Shaping a nanobody against a phage Dps protein

A phenylalanine near the start of the target chain is the landmark of this site, surrounded by side chains from the nanobody's framework and its binding loops, CDR1 to CDR3. The target is Dps, a DNA-binding ferritin-like protein from an uncultured Caudovirales phage. All structures and outcomes here are computed, with nothing measured in a laboratory.

Target sequence: MVTFTASIEQKADPVMDYVICLLNSVTTAHILHLSSRSYSQHKALEAFYTEIGDHVDDFVEAFQGKYGLLTKYPATADLFAEQDPIAYLEYLKTEVTTLRRADGFPQDSELQNITDEIMQLIDSTLYKLKFLA

Starting nanobody: QVQLVESGGGLVQAGDSLRLSCAASGRLPEISAMGWFRQAPGKERERVASIRLRSGSTDYADSVKGRFTISRDNAKRTLYLQMNTLKPEDTAVYYCAALDYNNKDYWGQGTQVTVSS

In silico complex, binder last:
């Protein structure tokens, strides 16, 4: 009997999924920033999308230095449809938490440290979105 | 843990279209890919179509390319298979499936599709 695992030409790559998810967050947060009707949320989202890309670059460059190039980036990616910035950032937090623990995700302390910085940025942005007016 | 429930199967005539749905619930962030498989009487279960959830990349069996389209609705947590230009050889039980990042499979109970001449 054919299993899903056996039918897949390429196994799931949690590192690629992690990178794609975070790169998409730049555009998604930018759109939420432009769509915001709250000045405080507008500014919090701006700080987020301005900073997150540098953390992604740090992770990818360090990863590629240790393990070689990531390849086969998808030609397209679906943008997250959520219009609530808090719900979006909670979703992103869940994605990062899940992917960093998946089989095939590197457990090197320096790569996990960069992921901690990404988590800290997500959490500080959630604070600003939830509690500042 | 992921739960999958298929619907939309039935009896149709050759040339007709049919859309299958799969409602997914549970630990969805752990799922890397979803897909549709089918098993005709006396045959092994085969992959029909798959989609990678974060990239949206799709893959299809040669026998269904151009006729079937896999898609999903993230807001409703639903996977679809649009089946156009159905043929008698498409007659099978269709299964929704999910794959997690630890390469564990999750399967629905299946829905029957019968295509008459």
């Amino acid at each position: 009997m054919v299993t899903f695992t056996a039918s897949i030409e390429q196994k799931a790559d949690p590192v690629m999924d992690y990178v794609i998810c975070l790169l998409n967050s730049v555009t998604t947060a930018h759109i939420l920033h432009l769509s915001s009707r709250s000045y405080s949320q507008h500014k919090a989202l701006e700080a987020f999308y301005t900073e997150i890309g540098d953390h992604v670059d740090d992770f990818v460059e360090a990863f590629q230095g240790k393990y070689g190039l990531l390849t086969k980036y998808p030609a397209t990616a679906d943008l997250f449809a959520e219009q609530d910035p808090i719900a979006y950032l909670e979703y992103l937090k869940t994605e990062v938490t899940t992917l960093r623990r998946a089989d095939g995700f590197p457990q090197d302390s320096e790569l996990q440290n960069i992921t901690d910085e990404i988590m800290q940025l997500i959490d500080s942005t959630l604070y600003k979105l939830k509690f500042l007016a | 843990q992921v739960q999958l429930v298929e619907s939309g199967g039935g009896l149709v005539q050759a040339g007709d279209s049919l859309r299958l749905s799969c409602a997914a619930s549970g630990r969805l962030p752990e799922i890397s890919a979803m897909g549709w498989f089918r098993q005709a009487p006396g045959k092994e279960r085969e992959r029909v179509a798959s989609i990678r959830l974060r990239s949206g990349s799709t893959d299809y069996a040669d026998s269904v390319k151009g006729r079937f389209t896999i898609s999903r609705d993230n807001a409703k947590r639903t996977l679809y298979l649009q089946m156009n230009t159905l043929k008698p050889e498409d007659t099978a039980v269709y299964y929704c499936a999910a794959l997690d990042y630890n390469n564990k499979d999750y399967w629905g109970q299946g829905t029957q599709v019968t295509v008459s001449s």

Numbering is sequential along each chain, with no antibody scheme, and residues are the nanobody's unless marked as the target's. Each candidate is built on and compared with the parent, the best design so far.

What does Gly35Ala + Ser50Asp + Ser55Leu do?

Result: The candidate ranks higher and becomes the parent. In CDR2, Ser55 touches target Pro74, while the longer, nonpolar leucine also reaches target Met16 and Ile20. Ala35 in CDR1 rests against target Phe4, which glycine only grazes, and Asp50 keeps serine's contact with that ring. Added hydrophobic packing may explain the gain, but no replacement can be credited alone.

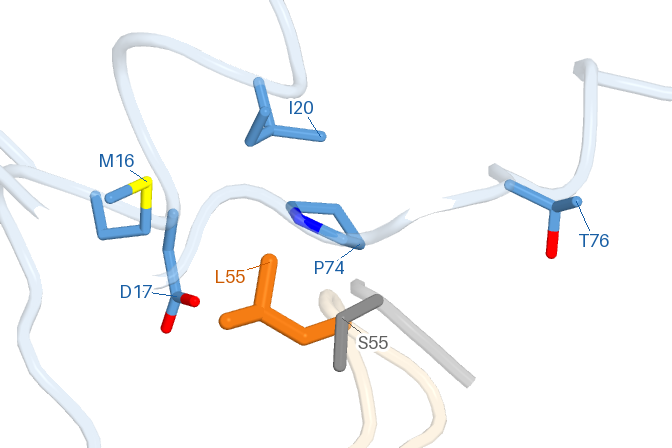
Ser55Leu, with the old side chain gray and the new one orange, beside target Met16, Asp17, Ile20 and Pro74 in blue. Throughout, dashed lines are the polar contacts of just the one model drawn; the discussion ignores those that don't recur across predictions.

How does Ser32Phe + Tyr101Trp fare?

Result: It is predicted to bind far worse, with no reliable placement on the target. The parent's Tyr101, in CDR3, lies against target Pro14, Leu99 and Ala102 and hydrogen-bonds to target Asp17, while Ser32 in CDR1 just brushes target Ala12. Either larger ring may overcrowd its surroundings.

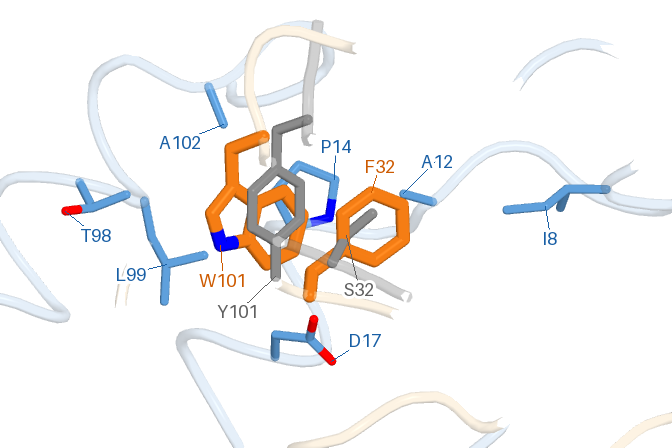
Tyr101Trp and Ser32Phe with target Ala12, Pro14, Asp17, Leu99 and Ala102.

What about Asp50Gln + Tyr101Asn + Asn103Arg?

Result: This candidate ranks far lower, and its binding position is uncertain. Asparagine lacks tyrosine's ring and reach. Arg103 also brings positive charge to a CDR3 position that touches target Lys11 in the parent, so repulsion could contribute.

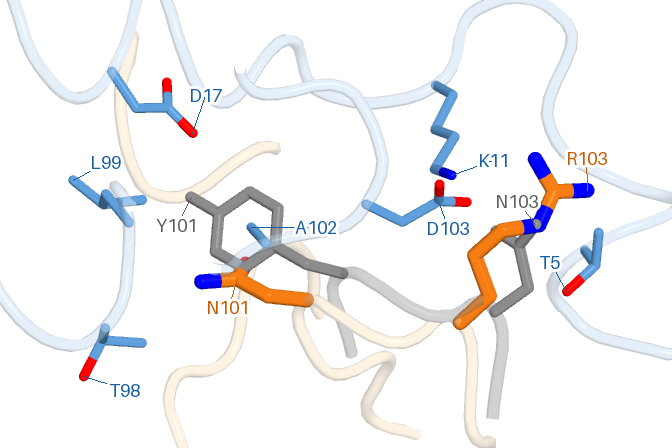
Tyr101Asn and Asn103Arg laid onto the parent's pose, near target Thr5, Lys11, Asp17 and Leu99.

What follows from Ser32Arg + Arg52Asn?

Result: The pair is expected to reduce affinity sharply, and no convincing complex emerges. Arg52 in CDR2 hydrogen-bonds to the backbone of target Gln10 and contacts target Ala12. Asparagine may cover that loop poorly, or Arg32 may be too bulky beside it.

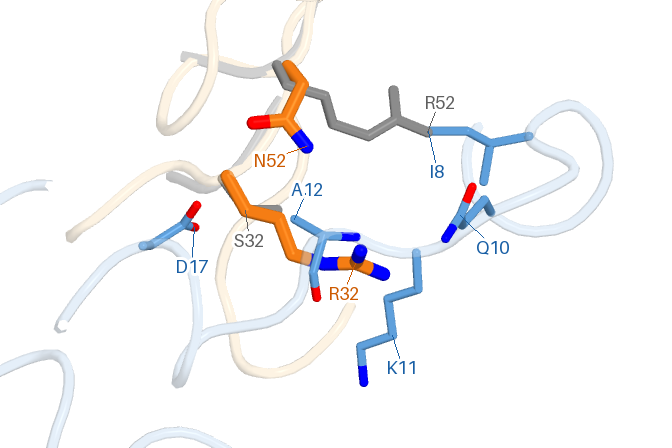
Arg52Asn and Ser32Arg laid onto the parent's pose, beside target Gln10, Lys11 and Ala12.

What does Asp105Asn do on its own?

Result: It ranks lower. Asp105 in CDR3 touches target Phe4 and hydrogen-bonds to its backbone, whereas asparagine holds no lasting contact. Ala33 and Asp50 lose that ring too. The two side chains are similar in size, so the carboxylate probably matters as the stronger acceptor for a backbone NH.

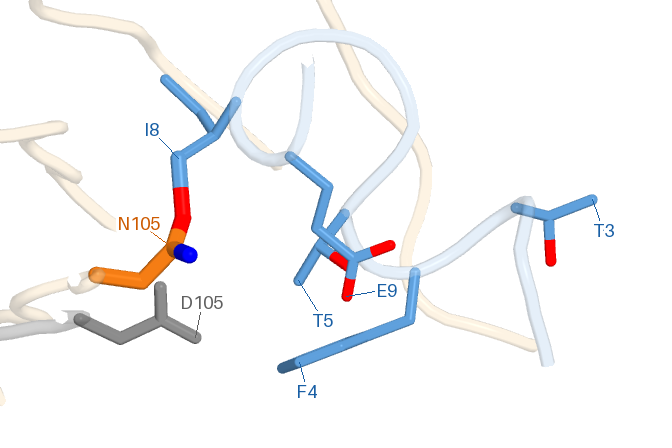
Asp105Asn with target Thr3, Phe4 and Thr5.

How does Arg52Leu + Ser57Thr compare?

Result: It is predicted to bind far better and becomes the parent. Leu52 gives up arginine's hydrogen bond but lies along target Gln10, Lys11 and Ala12. Thr57, also in CDR2, hydrogen-bonds to target Gln10 through backbone and side chain, where serine has no stable contact. Asp50 trades target Phe4 for target Ile8 and a hydrogen bond to target Gln10, while Leu55 leaves target Met16. A closer fit to the target loop is the likely benefit of the pair.

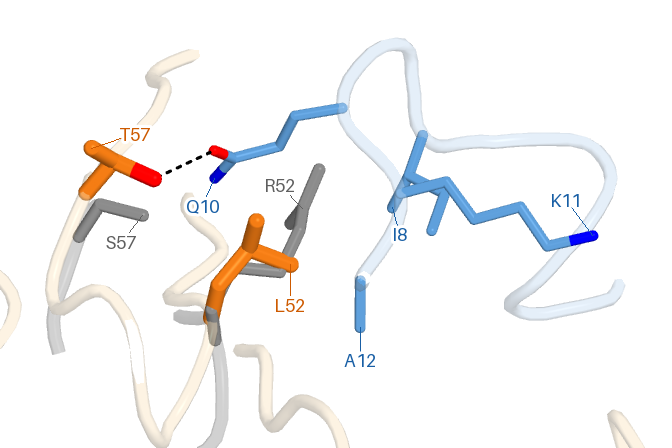
Arg52Leu and Ser57Thr with target Ile8, Gln10, Lys11 and Ala12.

What happens with Met34Ile + Tyr101Asp?

Result: The candidate ranks far lower and cannot be placed reliably. Met34 in CDR1 hardly meets the target, but Tyr101 now contacts target Thr98 alongside its earlier partners. Aspartate removes the ring and may repel target Asp17.

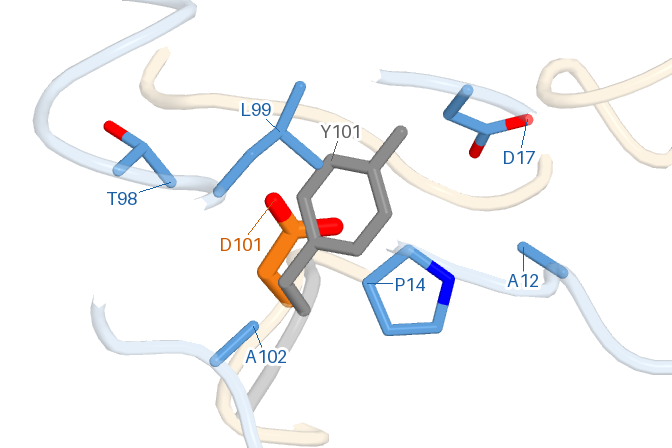
Tyr101Asp laid onto the parent's pose, among target Pro14, Asp17, Thr98 and Leu99.

And Leu28Lys + Asp50Val + Asp59Gly?

Result: Predicted binding is far worse. Val50 contacts target Phe4 in place of target Ile8 and Gln10, and Leu52 loses its hold on the target loop. Lys28 in CDR1 finds no partner. Gly59 in CDR2 removes a negative charge near target Glu9, and Asn103 gains hydrogen bonds to target Thr5 and Lys11, but these apparently cannot offset the loosened CDR2.

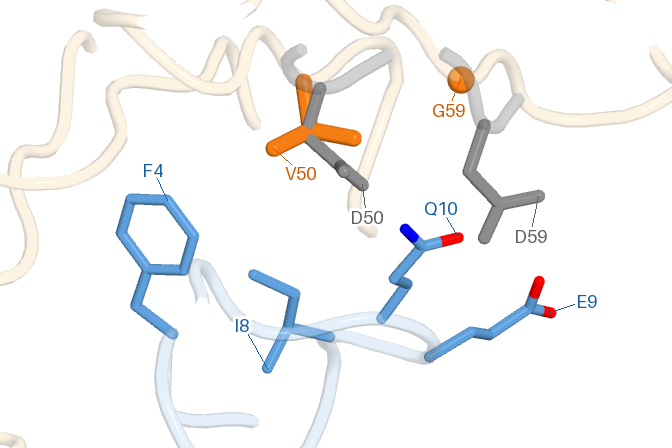
Asp50Val and Asp59Gly with target Phe4, Ile8, Glu9 and Gln10.

Where does Ala97Val + Tyr101Gly rank?

Result: It ranks far lower, without a trustworthy pose. Glycine has no side chain to fill tyrosine's place. Ala97 in CDR3 already sits against target Phe4, so valine may also crowd that ring.

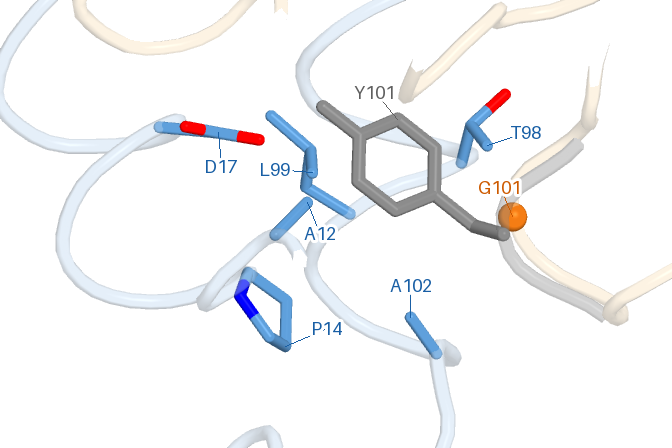
Tyr101Gly laid onto the parent's pose, near target Pro14, Asp17 and Leu99.

What is the effect of Leu52Phe + Asn103Tyr?

Result: A large drop in affinity is expected. The nanobody shifts, with Phe52 meeting target Lys11 and Asp103. Tyr103 gains contacts with target Thr5, Ile8, Ala12 and Asp13, where asparagine only skims the surface, but Asp50 and Thr57 lose their hydrogen bonds to target Gln10. The rings seem to gain contacts at the cost of CDR2's fit.

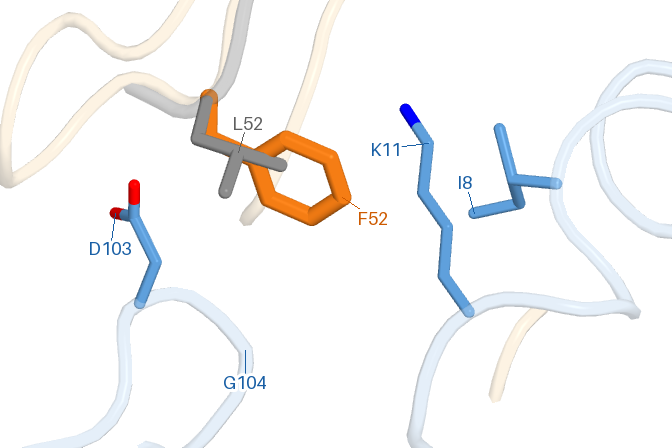
Leu52Phe with the parent laid onto the new pose, near target Ile8, Lys11 and Asp103.

How does Asp50Glu + Ala98Gly + Tyr101Phe do?

Result: It ranks far lower, and the complex is uncertain. Phenylalanine keeps the ring but lacks a hydroxyl to offer target Asp17. A longer acid at 50 or a more flexible CDR3 backbone at 98 could also be responsible.

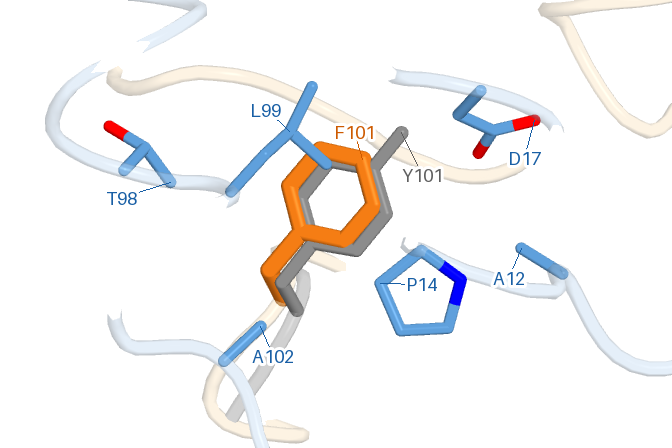
Tyr101Phe laid onto the parent's pose, beside target Pro14, Asp17 and Ala102.

What comes of Leu52Glu + Thr57Tyr + Ala98Trp?

Result: The candidate is predicted to bind far worse and finds no dependable position. Charge replaces leucine's nonpolar surface, and large rings replace the threonine bonded to target Gln10 and a small alanine near target Phe4. Any of these could spoil the fit.

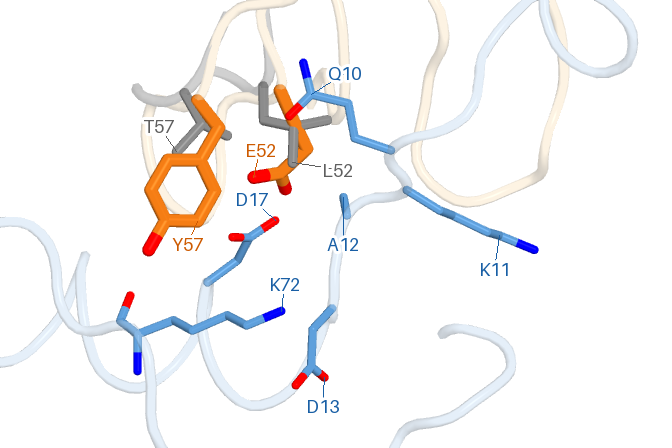
Thr57Tyr and Leu52Glu laid onto the parent's pose, near target Gln10, Lys11, Ala12 and Asp13.

What about Leu52Ser alone?

Result: It ranks far lower, with no clear binding mode. This isolates position 52 and suggests that small, polar serine cannot replace leucine's packing along target Gln10 to Ala12.

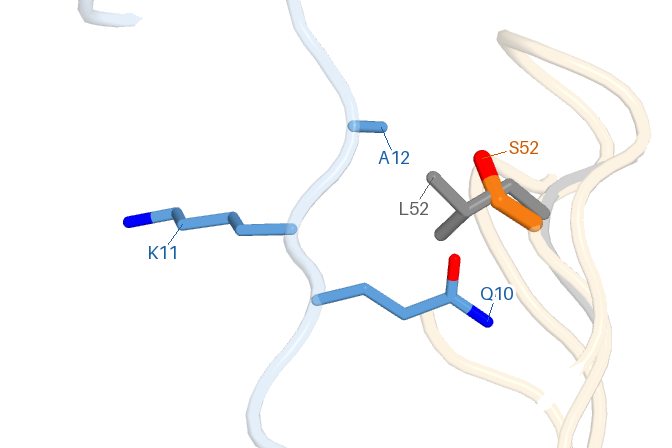
Leu52Ser laid onto the parent's pose, beside target Gln10, Lys11 and Ala12.

How does Ile51Val + Tyr101Gln fare?

Result: It is expected to reduce affinity greatly, and its placement is doubtful. Ile51 in CDR2 only grazes target Gln10, so suspicion falls on Gln101, which can hydrogen-bond but has no aromatic face.

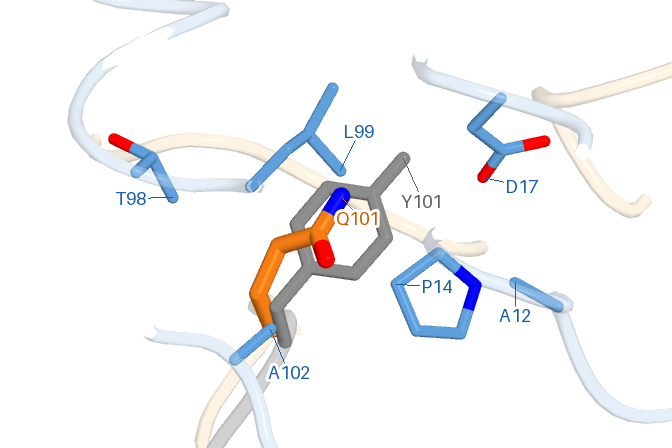
Tyr101Gln laid onto the parent's pose, near target Pro14, Asp17 and Leu99.

What does Ser32Val change?

Result: The candidate ranks far lower. Valine packs against target Ala12, which serine scarcely reaches, and Asp59 gains target Gln10, while framework Trp107 loses target Thr3. These modest changes do not explain so large a fall.

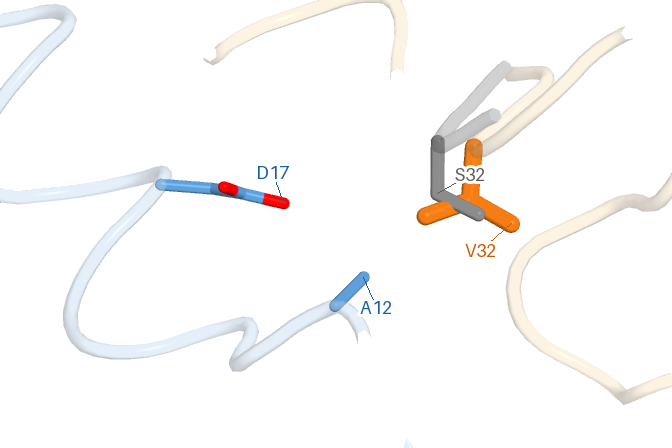
Ser32Val with target Ala12 and Asp17.

What happens with Leu55Val + Asp59Met + Tyr101His?

Result: Binding is predicted to be far worse, with no settled pose. Histidine may be too short to bridge tyrosine's packing partners and target Asp17. Its effect cannot be separated from shortening Leu55 beside target Pro74 or replacing Asp59 near target Glu9.

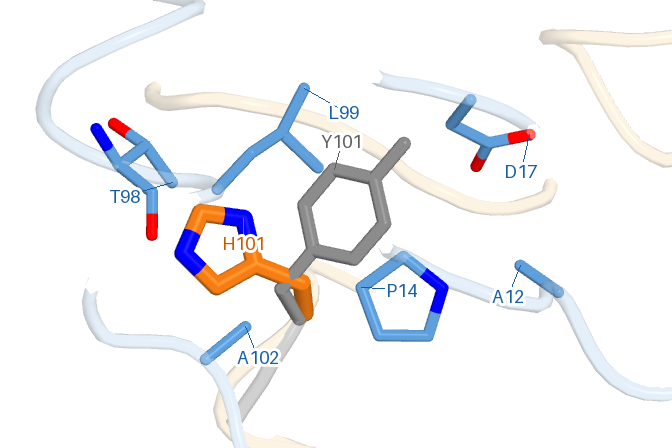
Tyr101His laid onto the parent's pose, among target Asp17, Thr98 and Leu99.

And Pro29Gly + Met34Val + Tyr101Arg?

Result: This ranks far lower and yields no credible complex. Pro29 in CDR1 rests on target Tyr91, Thr94 and Glu95, and glycine offers neither its surface nor its rigidity. Arginine could pair with target Asp17 but may pack less neatly than tyrosine.

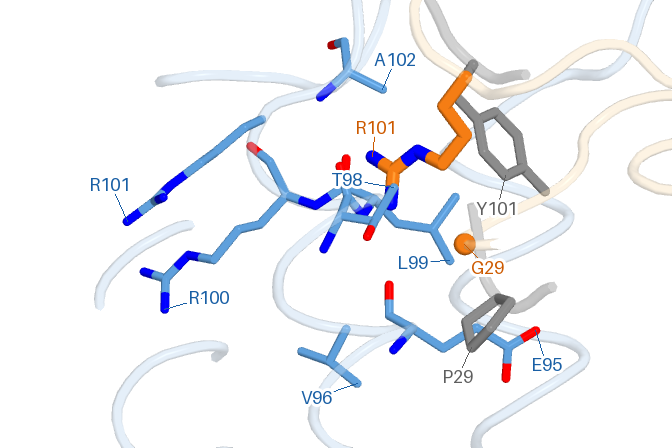
Tyr101Arg and Pro29Gly laid onto the parent's pose, beside target Glu95, Thr98, Leu99 and Ala102.

What does the reversion Ala35Gly do?

Result: It is expected to enhance affinity and is kept. Gly35 has little contact with target Phe4, and Ala33 loses that ring, but Asp50 regains it and Leu99 in CDR3 picks up target Thr5 and Ile8. Hydrogen bonds from Arg47 to target Ser7 and from Asp50 to target Gln10 disappear. Removing the methyl may let the target's helix settle better, and it suggests that Gly35Ala need not have contributed to the earlier gain.

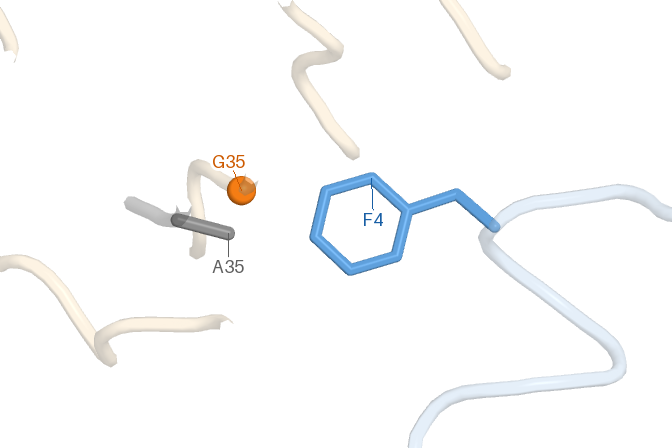
Ala35Gly beside target Phe4.

This candidate is the best overall. It carries Ser50Asp + Arg52Leu + Ser55Leu + Ser57Thr, has a confidently modelled interface and ranks far higher than the start.

Final nanobody: QVQLVESGGGLVQAGDSLRLSCAASGRLPEISAMGWFRQAPGKERERVADILLRLGTTDYADSVKGRFTISRDNAKRTLYLQMNTLKPEDTAVYYCAALDYNNKDYWGQGTQVTVSS

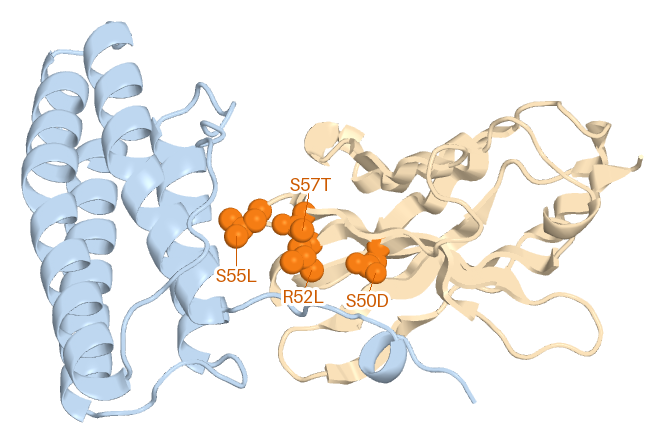
The final complex, with the target pale blue, the nanobody pale orange and side chains that differ from the start as orange spheres.

What does this target want from a binder?

The predictions favor a largely nonpolar cradle for target Phe4, formed by Phe37, Ala97, Leu99 and Trp107, with glycine at 35 and an aspartate at 105 to bond to the target backbone. In CDR2 they favor leucine at 52 against target Lys11 and Ala12. Asp50, Leu55 and Thr57 accompany it, though none is tested alone and Thr57's hydrogen bonds are not among the final contacts. Arg54, never varied, forms a salt bridge with target Glu95. At 101 the predictions favor tyrosine, with a ring for target Pro14, Leu99 and Ala102 and a hydroxyl suited to target Asp17. Every candidate replacing it ranks far lower, although each carries other replacements too.

The predictions argue against enlarging Ser32, neutralizing Asp105 or putting a small polar residue at 52, and against extra bulk that gains contacts while disturbing CDR2's fit to the target loop.